# Shaping a nanobody against phosphoserine phosphatase

Our target was phosphoserine phosphatase from Vibrio: MNVIFDFDNTLLPEESTVEVLKIALSHKKGGDKTMRYLAEIAPRAFAGRATWQEKLIMLRTAMFVTRQTIDQYVASRVDALDPILKETFRSLTDKGVKLHVISGGYTEWIAPLLDAWEIQYDQLTANRFIWLGNRVLSIRPSPLLSSKGKVQVIEQWKSQHKTTGKFIIVGDGSADQDTLRYHASDAFVSAEYFQNNQLPSMERMRRASTPAEVGQHIDHFLTQLSPAA

We started from this nanobody, numbered sequentially along its chain: QVQLQESGGGLVQAGGSLRLSCAASGSIYYIASMGWYRQAPGKQRELVAHSISDDNLKYADSVKGRFTISRDNAKNTVYLQMNSLKPEDTAVYYCNAFIRLSETYFRKYWGQGTQVTVSS

Every structure and binding outcome here was computed, and none was checked by experiment.

## The loops around target R67 and D71

The first round made three substitutions in the binder: Y30->S, D54->G and E103->D. In CDR1, Y30 had rested against target Q68 and D71, hydrogen bonding to the latter. D54 in CDR2 had no steady partner, while E103 in CDR3 met target R67 through packing, a salt bridge and a backbone hydrogen bond.

This variant gained a great deal of predicted affinity and became the running best. S30 kept the bond to D71, D103 kept the salt bridge, and G54 grazed target Q72. The pose shifted too: binder R100 bonded to the backbone of R67, binder T104 reached target T107 and E108, and binder K108 lost its bond to target A116. Perhaps smaller side chains let the loops settle differently, but this round couldn't single one out.

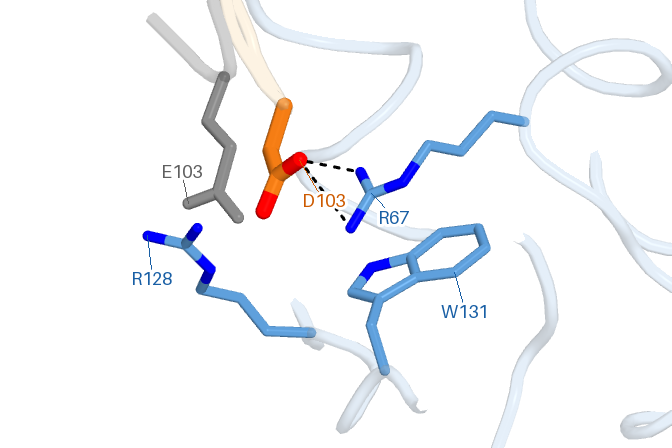
E103->D near target R67, R128 and W131, with the old binder laid onto the new pose, the old side chain gray, the new one orange and target residues blue. Dashes in these pictures mark polar contacts in a single prediction; a bond that most other predictions lack is treated as absent in the text.

Round two combined Y29->F, S30->N and F98->H. Binder Y29 had leaned on target R67, S30 had bonded to D71, and F98 in CDR3 had covered target V74, A75 and V78. Carrying these substitutions, the modelled complex appeared far less stable than the running best. No reliable pose emerged. A polar histidine may have suited that hydrophobic patch poorly, though either companion could have contributed.

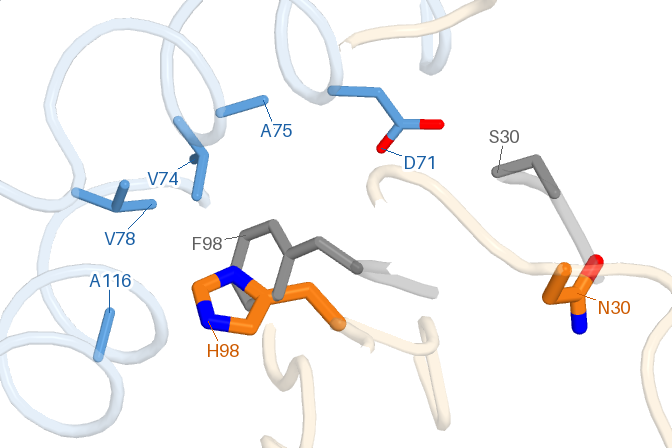
F98->H and S30->N, with target D71, V74, A75, V78 and A116.

Next came S33->T, at a CDR1 serine that had only brushed target A75. On the prediction, I called it a heavy loser for binding. The threonine pressed against A75, and binder K108 picked up target A116 and E118, but binder F98 lost A75 and binder A32 lost D71. My reading was that the extra methyl group wedged its neighbors away from the target helix.

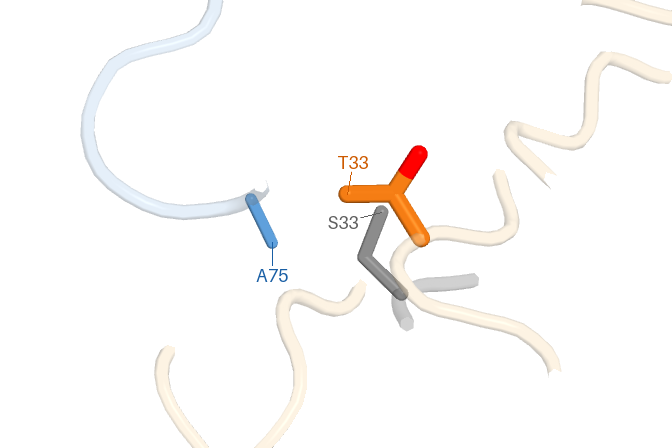
S33->T beside target A75.

Round four tried F106->Y in CDR3, where the phenylalanine had lain against target D71, V74 and P112. The computed affinity of this variant came out far ahead, making it the running best. Tyrosine preserved those contacts and added a hydrogen bond to D71. Nearby, binder R100 traded its backbone bond with R67 for packing, and binder T104 let go of E108. The likely advantage was a hydroxyl that could reach the carboxylate while the ring stayed on its nonpolar seat.

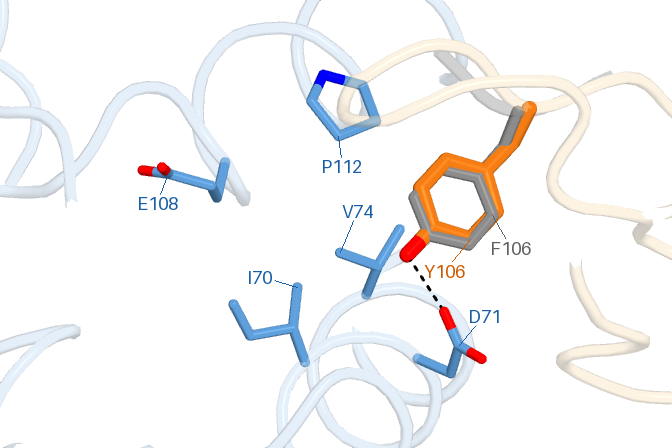
F106->Y among target I70, D71, V74, E108 and P112.

## The CDR1 and CDR2 side

In round five we had A32->V, at a CDR1 alanine that had nestled against target D71. What it produced was much weaker predicted binding, with no dependable pose to inspect. I suspected that a branched side chain needed more room than this spot beside the helix offered.

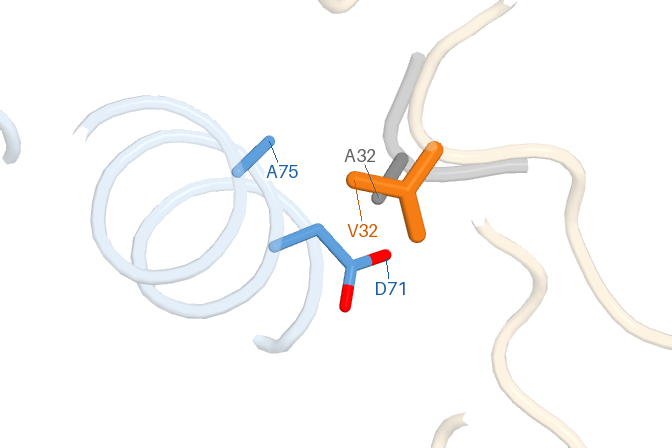
A32->V with target D71 and A75.

Round six reversed a charge with K58->E, at a CDR2 lysine that had made no lasting contact with the target. The variant lost predicted affinity and was set aside. The glutamate found no lasting partner either, so the contacts didn't explain the loss.

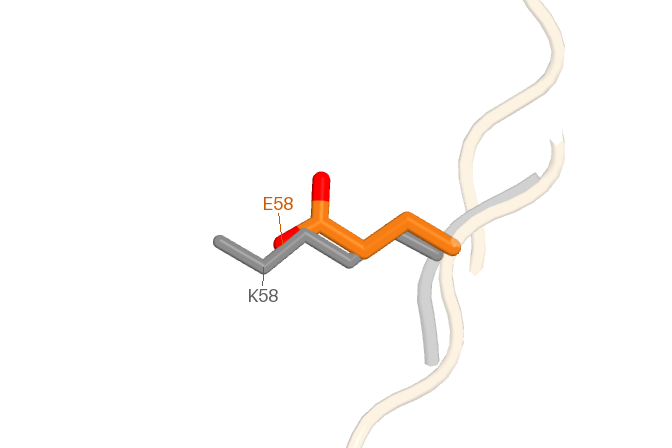
K58->E, with no target residue close enough to draw.

## CDR3 and the surface around target P112

Round seven brought S30->G, Y105->W and Y106->L. Binder S30 and Y106 had both hydrogen bonded to target D71, the Y106 ring had sat against D71, V74 and P112, and Y105 had skimmed target D115. With these substitutions, the predicted complex appeared much less stable than the running best, and its geometry was uncertain. Neither glycine nor leucine has a hydroxyl to offer D71, which was a plausible cause, although the bulky tryptophan could also have mattered.

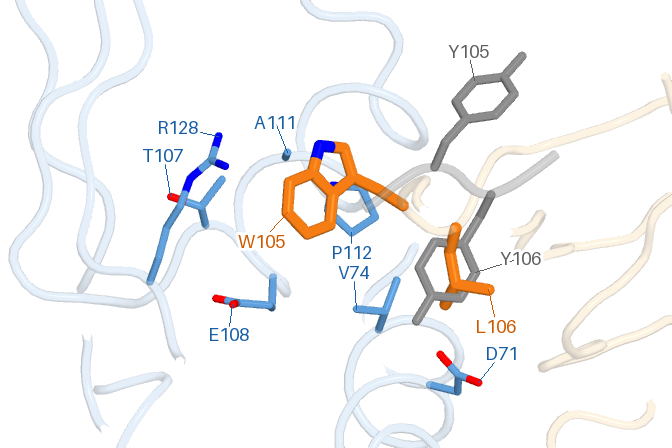
Y106->L and Y105->W, with target residues including D71, V74, E108 and P112.

Round eight joined A32->R, T104->N and Y106->V. Binder A32 had touched target D71, T104 had touched T107, and Y106 had engaged D71, V74 and P112. I called this set a big loser for predicted binding. Without a trustworthy pose, I could only infer that arginine crowded a tight position, or that valine fell short of what the tyrosine had reached.

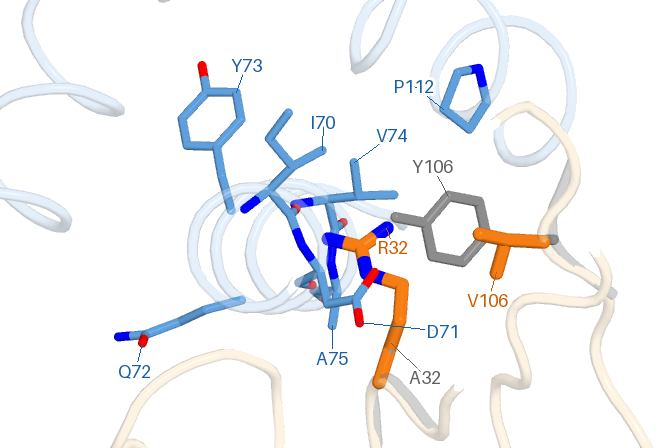
Y106->V and A32->R, with the variant laid onto the earlier design's pose, beside target I70 through A75 and P112.

Round nine, D103->E, restored the starting residue where aspartate had formed a salt bridge with target R67. Set against the running best, its expected affinity came out behind. Glutamate still made the bridge, so the contacts alone gave no explanation. Possibly the shorter aspartate placed the same charge with less flexibility to give up.

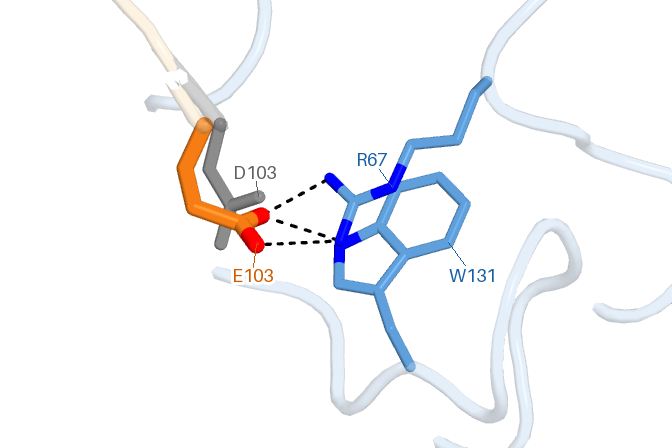
D103->E with target R67 and W131.

Then came S33->L, D103->T and Y106->A together. Binder S33 had been just within reach of target A75, D103 had paired with R67, and Y106 had spanned D71, V74 and P112. What these substitutions produced in the model was far weaker binding, and no credible pose. They removed a charge and an aromatic ring while adding bulk where even threonine had fared badly, so any of them might have been responsible.

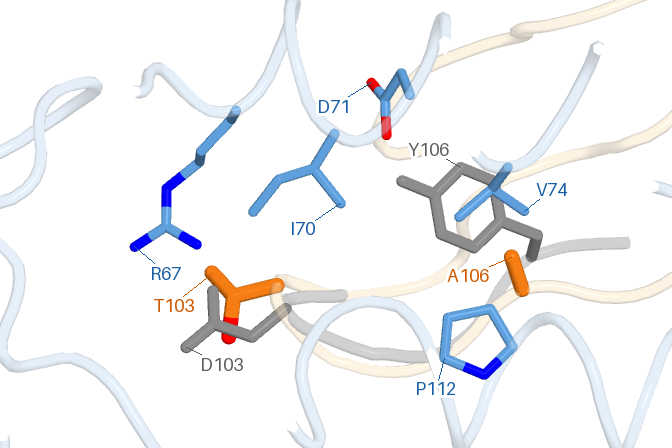
Y106->A and D103->T, with target R67, I70, D71, V74 and P112.

Round eleven tried T104->L, at a CDR3 threonine that had rested on target T107. This variant gained predicted affinity and took over as the running best. Leucine stretched across target T107, E108 and R128, and binder D103 gained a salt bridge to R128. Why would a greasy residue suit such polar neighbors? Their side chains have hydrocarbon portions too, and leucine probably covered these while helping to position D103.

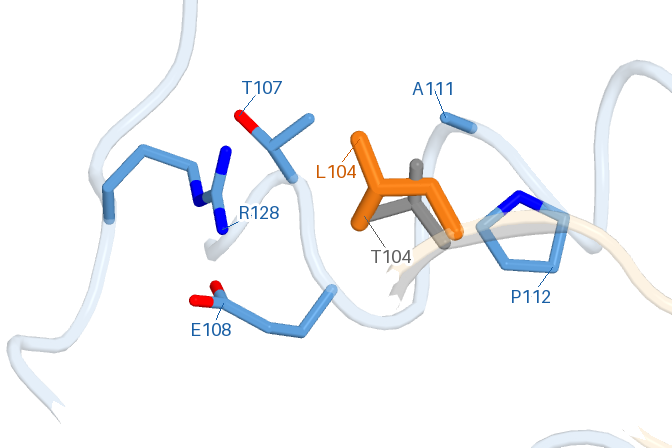
T104->L among target T107, E108, A111, P112 and R128.

## Along the target helix, from D71 toward V78

Round twelve combined F98->I, L104->I and Y105->F. Binder F98 had covered target V74, A75 and V78, L104 had lain across T107, E108 and R128, and Y105 had scarcely met D115. Carrying all three, the computed complex appeared far less stable than the running best, and no pose could be trusted. Isoleucine branches close to the backbone and may have fitted one or both sites poorly, but I couldn't separate that from the loss of the Y105 hydroxyl.

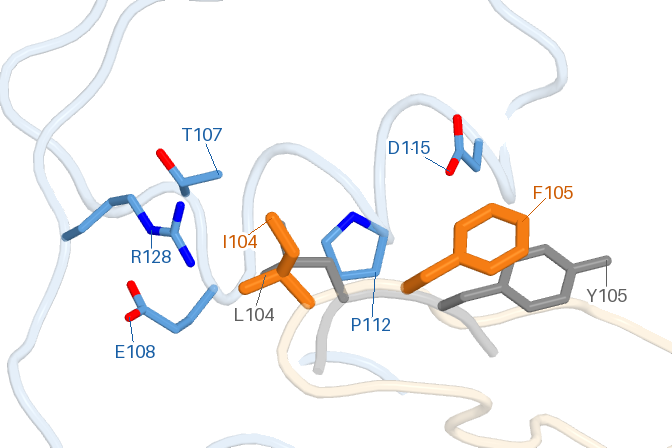
L104->I and Y105->F, with target T107, E108, P112, D115 and R128.

Round thirteen made F98->L alone, replacing the ring that had spanned target V74, A75 and V78. I called it roughly neutral for predicted binding, and the running best kept F98. Leucine held on to A75 only. Apparently a smaller hydrophobic side chain could serve here, and the ring itself was dispensable.

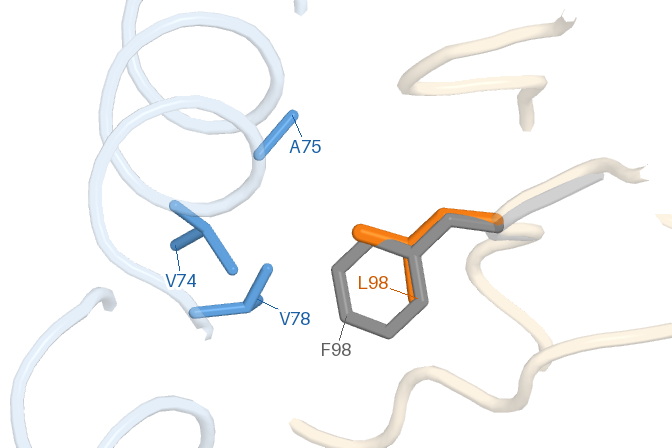
F98->L with target V74, A75 and V78.

In round fourteen, N56->I changed a CDR2 asparagine that had lightly touched target S76. Its modelled affinity came out about even with the running best, so N56 stayed. Isoleucine did settle against target Q72, but that contact seemed to add little.

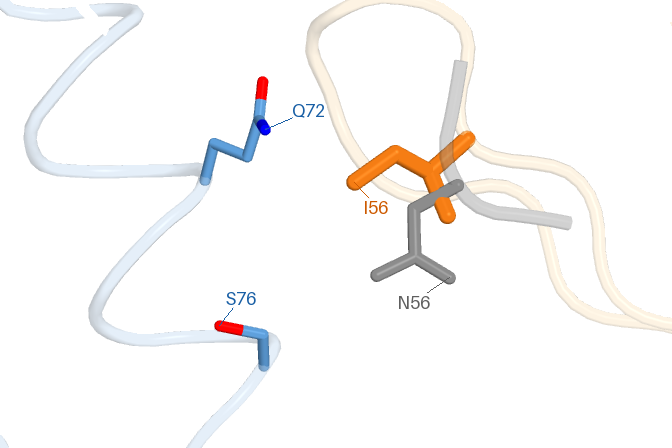
N56->I with target Q72 and S76.

Round fifteen tried Y106->H, where tyrosine had hydrogen bonded to target D71 and lain against D71, V74 and P112. What it produced was much weaker predicted binding. Histidine kept the hydrogen bond and the contacts with V74 and P112, but no longer fitted snugly against D71. Binder R100 lost its packing with R67 and D103 its bridge to R128, although binder Y29 gained R67 and F98 gained A116. I inferred that the hydrogen bond wasn't enough, and that tyrosine's larger ring helped seat the whole loop.

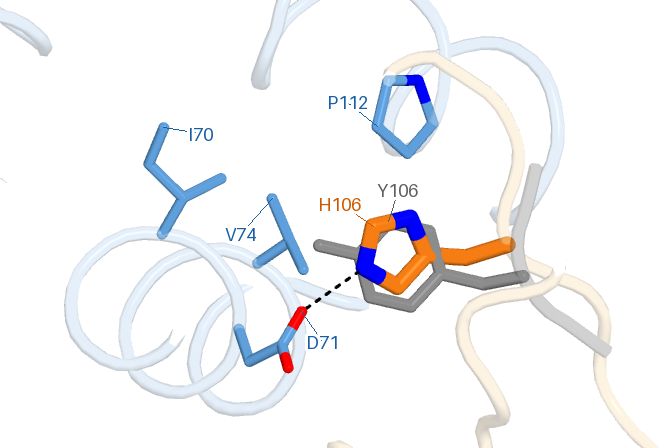
Y106->H with target I70, D71, V74 and P112.

## The interface as a whole

The best design overall came from round eleven. It carried Y30->S, D54->G, E103->D, T104->L and F106->Y, and it was predicted to bind far better than the start, with a confidently modelled interface.

Its sequence was: QVQLQESGGGLVQAGGSLRLSCAASGSIYSIASMGWYRQAPGKQRELVAHSISGDNLKYADSVKGRFTISRDNAKNTVYLQMNSLKPEDTAVYYCNAFIRLSDLYYRKYWGQGTQVTVSS

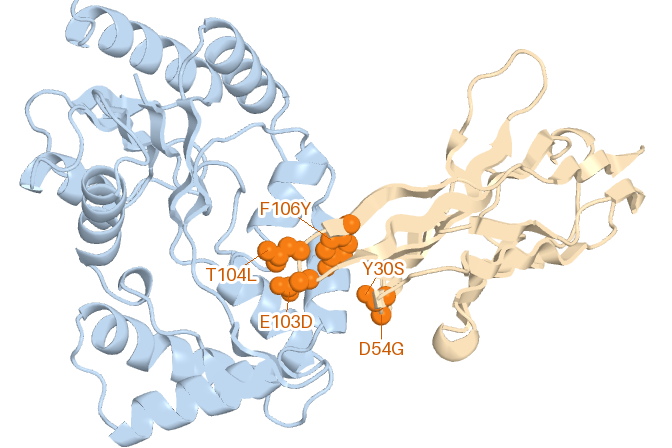
The whole final complex, with the target pale blue, the binder pale orange and the side chains that differ from the start as orange spheres.

So what did this target want? The predictions favored a binder built around target D71, with hydrogen bonds from binder S30 and Y106, a salt bridge from R100, and A32 tucked alongside. At binder position 106 they preferred tyrosine, with both its large ring and its hydroxyl, to phenylalanine or histidine. They favored aspartate over glutamate at 103, facing target R67 and R128, and leucine over threonine at 104, against T107, E108 and R128. At 98, phenylalanine or leucine served on the hydrophobic patch around target A75. Binder I52 and S53 also met the helix at Q72, but were never varied.

The predictions disfavored extra bulk at binder positions 32 and 33, glutamate at 58, and every variant that gave up Y106, although most of those carried other substitutions too. Overall, they favored keeping those CDR1 side chains small and letting CDR3 supply the reach.